Editing a nanobody against ribonuclease P protein component 4

The starting design was a nanobody (VHH) directed at ribonuclease P protein component 4 from Candidatus Woesearchaeota. Structures and effects on binding were all evaluated by computer modelling, and none was measured.

Target: MQIKGKRRHKRKPSKAVGNAKTLVSRLFSMADEANDRSLADRYVQIARKTAMKVKLKLDSCFKRRYCHNCHTYLRPSVNCRVRLRKNMVVYYCLDCKHFNRIGYKKKIQP

Starting nanobody: QVQLVESGGGLVQPGRSLRLSCAASGYDLNYNYVAWYRQAPGKQRELVASITGGGRTDYADSVKGRFTISRDNGKNTVYLQMNSLKPEDTAVYYCNVNYGFYWGQGTQVTVSS

A model of the two together, with the target as the first chain:
Amino acid sequence: MQIKGKRRHKRKPSKAVGNAKTLVSRLFSMADEANDRSLADRYVQIARKTAMKVKLKLDSCFKRRYCHNCHTYLRPSVNCRVRLRKNMVVYYCLDCKHFNRIGYKKKIQP
Amino acid sequence: QVQLVESGGGLVQPGRSLRLSCAASGYDLNYNYVAWYRQAPGKQRELVASITGGGRTDYADSVKGRFTISRDNGKNTVYLQMNSLKPEDTAVYYCNVNYGFYWGQGTQVTVSS
């Protein structure tokens, strides 16, 4: 007889996790559109808190959108400068002067 | 699989115009930050123009008033209208999404008399 926990089968995400994913996605969209930068920063704050509450690991596409030192929403040419180094992109946050380093992939043709 | 295809480059005389296109498949441009970069021979790739999911645009000082970035949500495509082209605009132009994670192969723009 097999005990359920010992089979280690995959579980579907809970309804709370699915709802959190949807809300996080909307919050980052709202941050991108916000005219007020402090409001954009607030949306990032709420999204991070929402993800932590249900232990949701933020998708890397969202992690790239804010400074990992001061958590401000990054807007190139507004509050950060972008430089391309060898195999990464560097977002220099002008608010806290932190270098946010992001690896990148070139487009792969079929 | 995400694919970005730039097109619309070419050889043009100074003062003329070109319109570049960045078409995406496997990635939705409608709600995402999209940027155009360019790289001239022997130089680092530099930001030219960007557009947010909500339509806010930003430009490098060297192209303000001459270049316009826009989006066609129905075609999943972002454009760069380049007017009053100068020899200094000669470069390979790249479309970029996901804050530097995905890049196209680039399209060559050459401005020469």

Numbering runs sequentially along each chain and follows no antibody scheme. The nanobody's CDR3 lay against the target's C61, R64, R65, Y91, Y104 and K105, with CDR1 reaching R65 and P76 and CDR2 meeting D32, A34 and N35. The framework took part too: the binder's Y37, R45, L47 and W103 rested on the target's V82, L84, P76 and Y104, respectively. Each step made one edit to the template, meaning the best design up to that point, and was compared with it.

1. Y102R changed a CDR3 tyrosine that only grazed the target's K105. The variant was predicted to bind more weakly, and it was dropped. No reliable pose emerged, so its contacts were unknown, but a positive charge beside a target lysine may have been repelled.

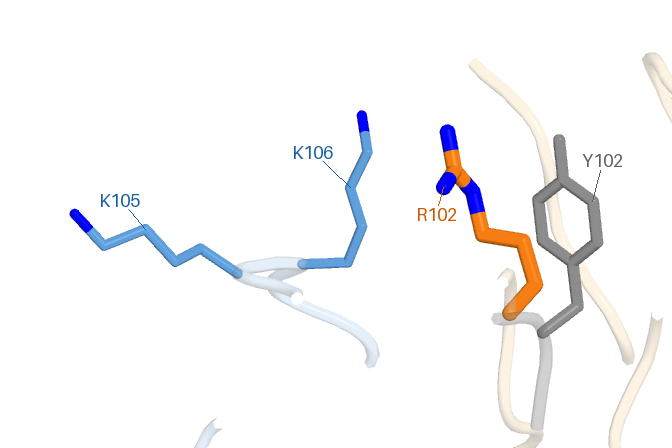
Y102R beside the target's K105 and K106, with the old side chain gray, the new one orange and target residues blue, as in all the close-ups. These views use one predicted model apiece and draw its polar contacts as dashes; a bond that most other predictions lack is treated as absent in the text.

2. R56N shortened a CDR2 arginine that hydrogen-bonded to the target's N35 and the backbone of A34, while sitting near the like-charged R75. Predicted binding was weaker, and the arginine stayed. The variant could not be placed with confidence. Asparagine probably lacked the reach to make those bonds, a loss that outweighed any relief from repulsion.

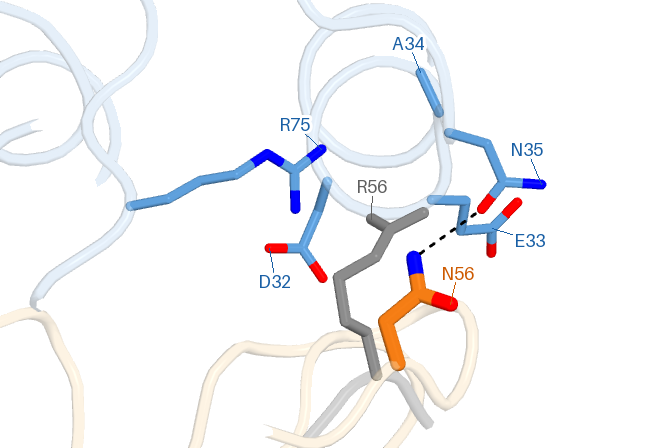
R56N with the target's D32, E33, A34, N35 and R75.

3. F101S removed a CDR3 ring that lay against the target's R64, Y104 and K105, at a position that also shared a backbone hydrogen bond with K105. This design was predicted to bind more weakly and was set aside. Its pose was uncertain, but a small, polar serine would hardly replace the surface that phenylalanine offered to a tyrosine and two long side chains.

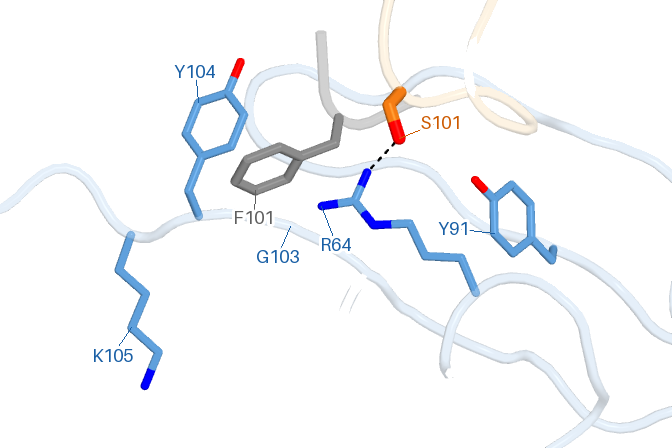
F101S among the target's R64, Y91, G103, Y104 and K105.

4. N98Y replaced a CDR3 asparagine that touched the target's C61 and hydrogen-bonded to R64. Weaker binding was predicted, leaving the template unchanged. The model found no convincing arrangement. The ring may have been too bulky for a spot where a short polar group had met the arginine.

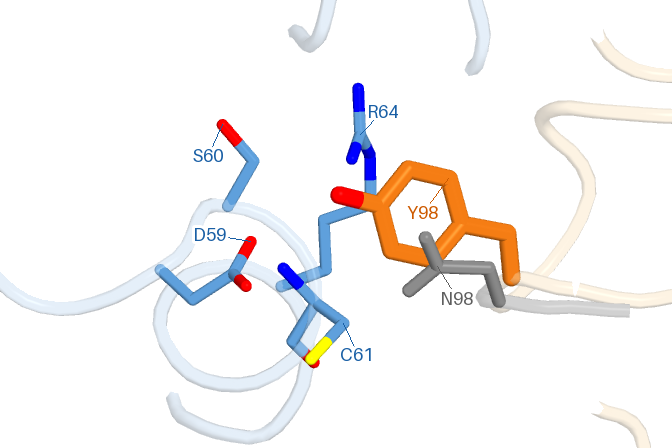
N98Y near the target's D59, S60, C61 and R64.

5. D58K reversed the charge of a CDR2 aspartate at the fringe of the target's P76, S77 and V78. The lysine version was predicted to bind more weakly and was not kept. It had no dependable pose, though repulsion from the target's nearby R75 was a plausible cause.

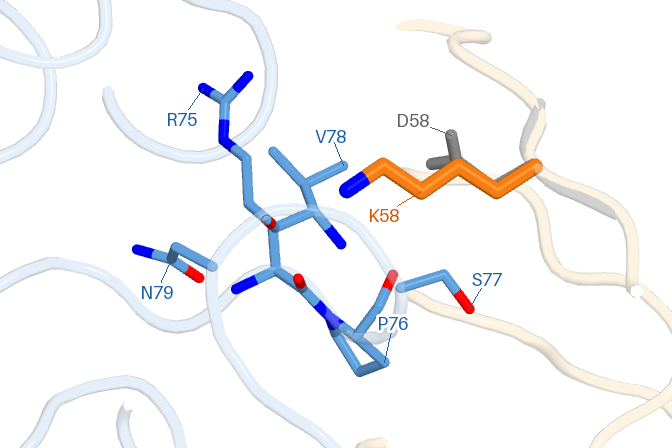
D58K, laid onto the earlier design's pose, with the target's R75, P76, S77, V78 and N79.

6. G100A added a methyl group to a CDR3 glycine in faint contact with the target's V89, Y91 and Y104. The prediction was for weaker binding, so glycine remained. With no trustworthy pose, the cause could only be inferred: either room was short, or the loop needed a backbone shape that glycine adopts most easily.

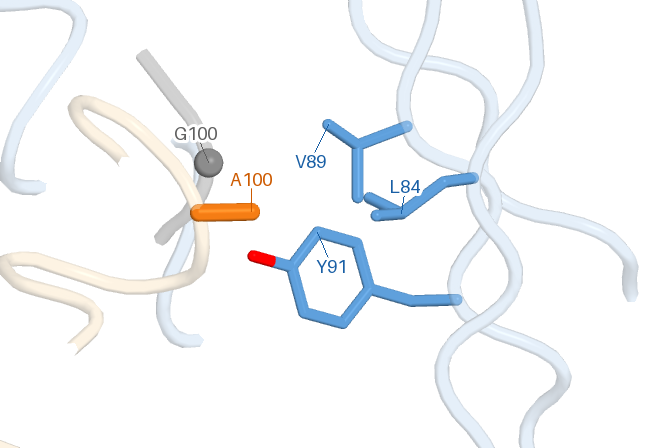
G100A facing the target's L84, V89 and Y91.

7. N98D put an acid in place of the asparagine that met the target's C61 and hydrogen-bonded to R64. It was predicted to bind more tightly and became the template. D98 still touched C61, and now both packed against R64 and formed a salt bridge with it. Unlike tyrosine, aspartate preserved the original size and shape, and its complementary charge likely supplied the gain.

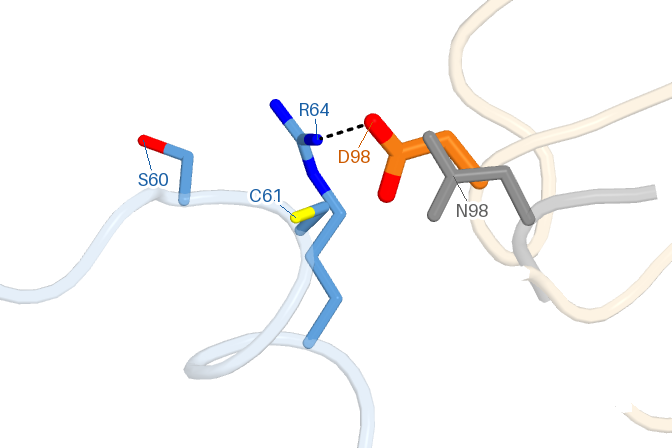
N98D with the target's S60, C61 and R64.

8. D58N neutralized the CDR2 aspartate, which in this template just brushed the target's S77. The variant was predicted to bind about as tightly, and the template stood. N58 hydrogen-bonded to S77, the binder's L47 and Y99 gained contact with P76, and its G54 made a backbone bond to E33. Against that, the binder's N32 lost its bond to R65 and D98 its packing on R64. Taken with D58K, this suggested that the position could do without a negative charge but disliked a long, positive side chain.

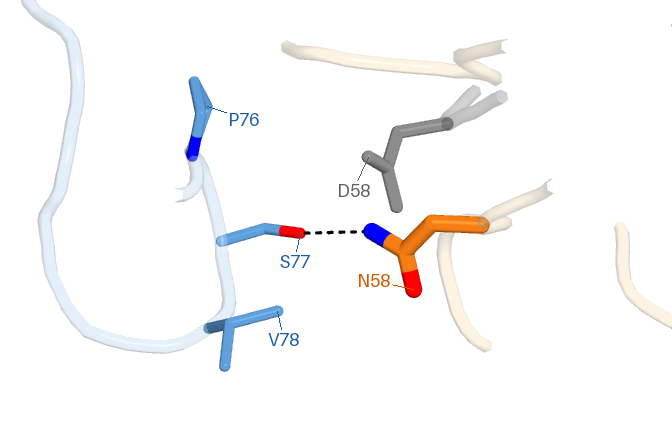
D58N alongside the target's P76, S77 and V78.

9. G100S gave a small polar side chain to the glycine, now lightly touching the target's V89, I102, G103 and Y104. Binding was predicted to weaken, and the edit was discarded. No pose could be trusted. Since alanine had also fared poorly, the trouble probably lay in having a side chain here at all, whatever its polarity.

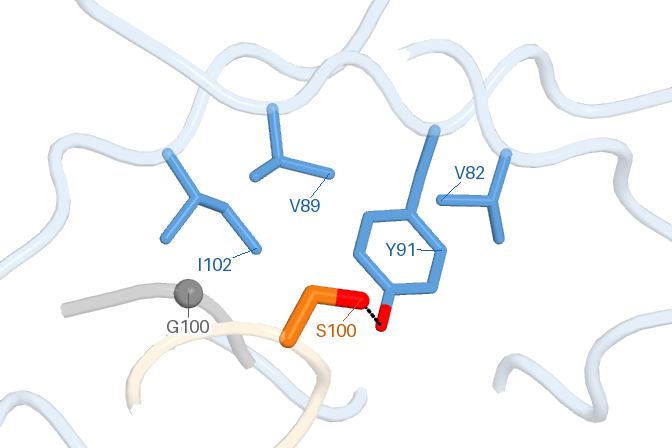
G100S near the target's V82, V89, Y91 and I102.

10. T52Y enlarged a CDR2 threonine that lay against the target's D32 and hydrogen-bonded to it. The result was predicted to bind far more tightly, and it took over as the template, carrying N98D along. Y52 left D32 and settled against the target's Y73, R75 and P76. The binder's G53 lost its backbone bond to D32, while L47 and Y99 picked up P76 and D58 picked up V78. An aromatic ring suits a surface of tyrosine, proline and arginine, and covering that patch was apparently worth much more than the two hydrogen bonds.

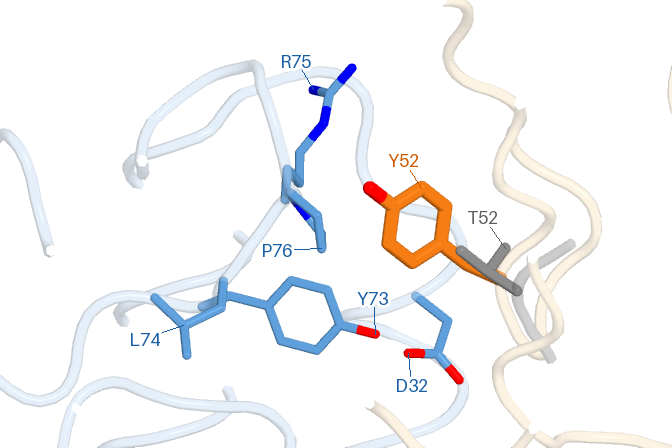
T52Y with the target's D32, Y73, L74, R75 and P76.

11. Y99W altered a CDR3 tyrosine surrounded by the target's R64, R65, L74, P76 and Y91. It hydrogen-bonded to the backbone of L74 and, through its own backbone, to Y91. Much weaker binding was predicted, and tyrosine was retained. W99 kept R65 and Y91 and reached Y73, but lost R64, P76 and L74, including the hydrogen bond. The binder's N32 also lost its bond to R65, and D98 stopped packing on C61 and R64. The larger ring, lacking the hydroxyl, seemed to fit badly and unsettle its neighbors.

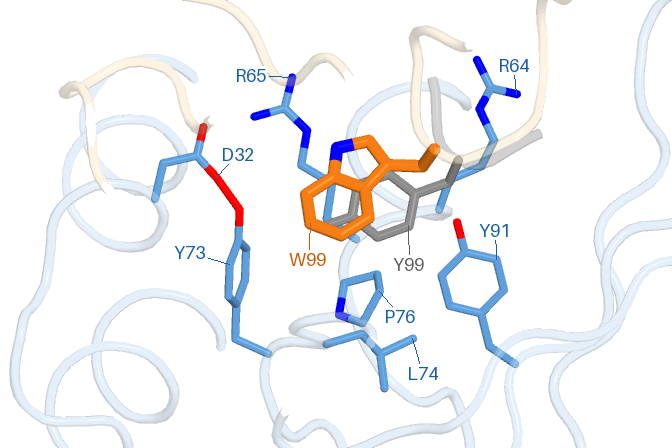
Y99W amid the target's D32, R64, R65, Y73, L74, P76 and Y91.

12. F101W enlarged the ring resting on the target's R64, Y104 and K105. This variant was predicted to bind far more weakly and went no further. W101 kept all those contacts and the backbone bond to K105, and added G103, while the binder's W103 gained the target's I108. The contacts did not explain the drop. With serine also disfavored, the site may have been closely matched to phenylalanine's size.

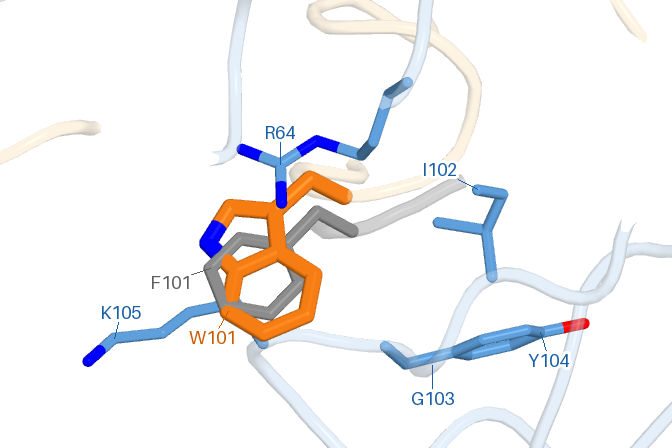
F101W against the target's R64, I102, G103, Y104 and K105.

13. N32H exchanged a CDR1 asparagine that hydrogen-bonded to the target's R65. Tighter binding was predicted, and the edit joined N98D and T52Y in the template. H32 gave up that bond and leaned on the target's C61, while D98 ceased packing on C61 and R64 and the binder's R56 gained contact with E33. The ring may have covered the cysteine better, although this trade of contacts offered no clear explanation.

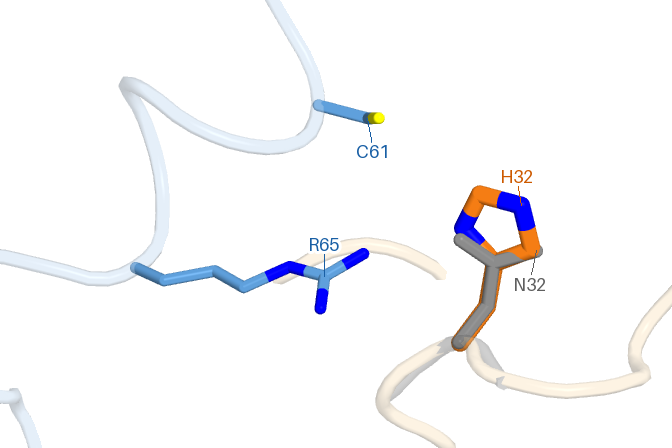
N32H beside the target's C61 and R65.

14. G54I placed a branched hydrophobic side chain on a CDR2 glycine that skimmed the target's D32 and E33. Predicted binding was essentially unchanged, so the edit was not adopted. I54 lay against E33, and the binder's R56 added a bond to the backbone of D32 and packing on R75. There was evidently room, but a greasy group probably had little to gain on an acidic surface.

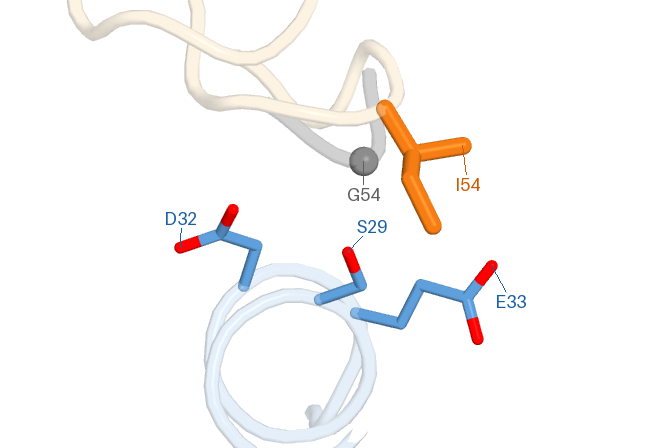
G54I next to the target's S29, D32 and E33.

15. G53N changed the neighboring glycine, which had only slight contact with the target's D32. The design was predicted to bind more weakly, and the template was kept. N53 hydrogen-bonded to the target's S29 and packed on D32, while the binder's R56 gained R75 and D98 regained its packing on C61 and R64. However, Y52 lost Y73, and R56 lost both E33 and its bond to N35. The new side chain likely shifted CDR2 away from more valuable contacts.

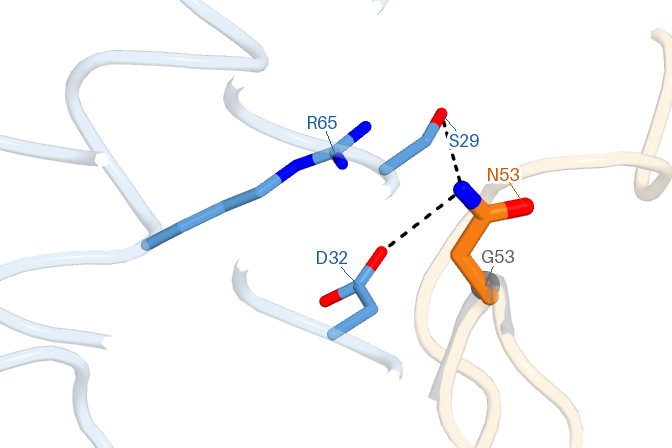
G53N with the target's S29, D32 and R65.

16. R56F put a ring in place of the arginine that packed on the target's E33 and A34, hydrogen-bonded to N35 and sat close to R75. Predicted binding became far weaker, and the edit was rejected. F56 touched only R75. As with R56N, removing the like charge did not pay, suggesting that this site needed a long hydrogen-bond donor able to reach the target's E33 to N35 stretch.

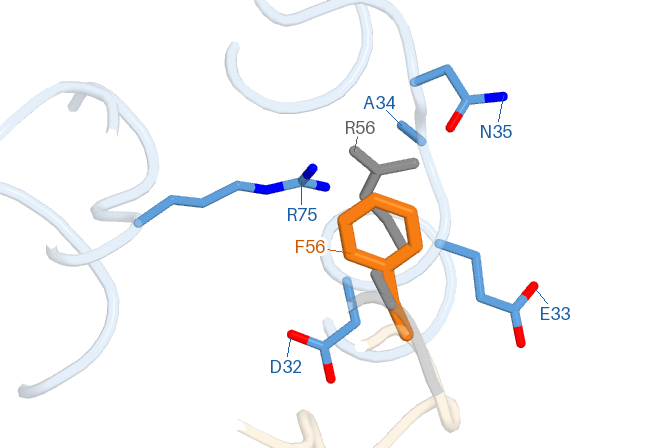
R56F with the target's D32, E33, A34, N35 and R75.

The best design overall came from step 13 and carried N32H, T52Y and N98D. It had a confidently modelled interface and was predicted to bind far more tightly than the starting nanobody.

Final nanobody: QVQLVESGGGLVQPGRSLRLSCAASGYDLNYHYVAWYRQAPGKQRELVASIYGGGRTDYADSVKGRFTISRDNGKNTVYLQMNSLKPEDTAVYYCNVDYGFYWGQGTQVTVSS

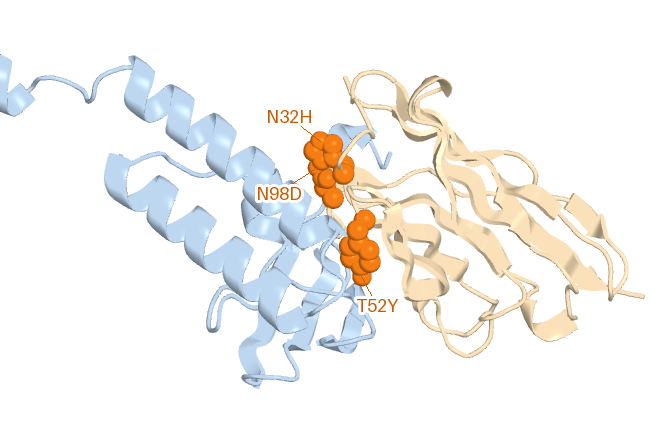
The whole final complex, with the target pale blue, the binder pale orange and the side chains that differ from the start as orange spheres.

The predictions favored a binder with a closely fitted CDR3: a short acid at 98 for the target's R64, tyrosine at 99 to pack among R64, R65, P76 and Y91 and bond to the L74 backbone, glycine at 100, and phenylalanine at 101 against R64, Y104 and K105. In CDR2, they favored tyrosine at 52 over the target's Y73, R75 and P76, which gave the largest gain, along with glycine at 53 and arginine at 56 reaching N35. In CDR1, histidine at 32 was preferred to asparagine beside the target's C61. Framework contacts with P76, V82, L84 and Y104 completed the interface but were never varied.

Binder positions 54 and 58 had some latitude, accepting isoleucine and asparagine, respectively, without predicted benefit. The changes to avoid were new positive charges at 58 or 102, near the target's basic residues, side chains at 53 or 100, a bulky ring at 98, tryptophan at 99 or 101, and loss of the ring at 101 or the arginine at 56. Extra contacts alone were a poor guide, and the predictions favored a side chain whose size and charge suited its patch of the target.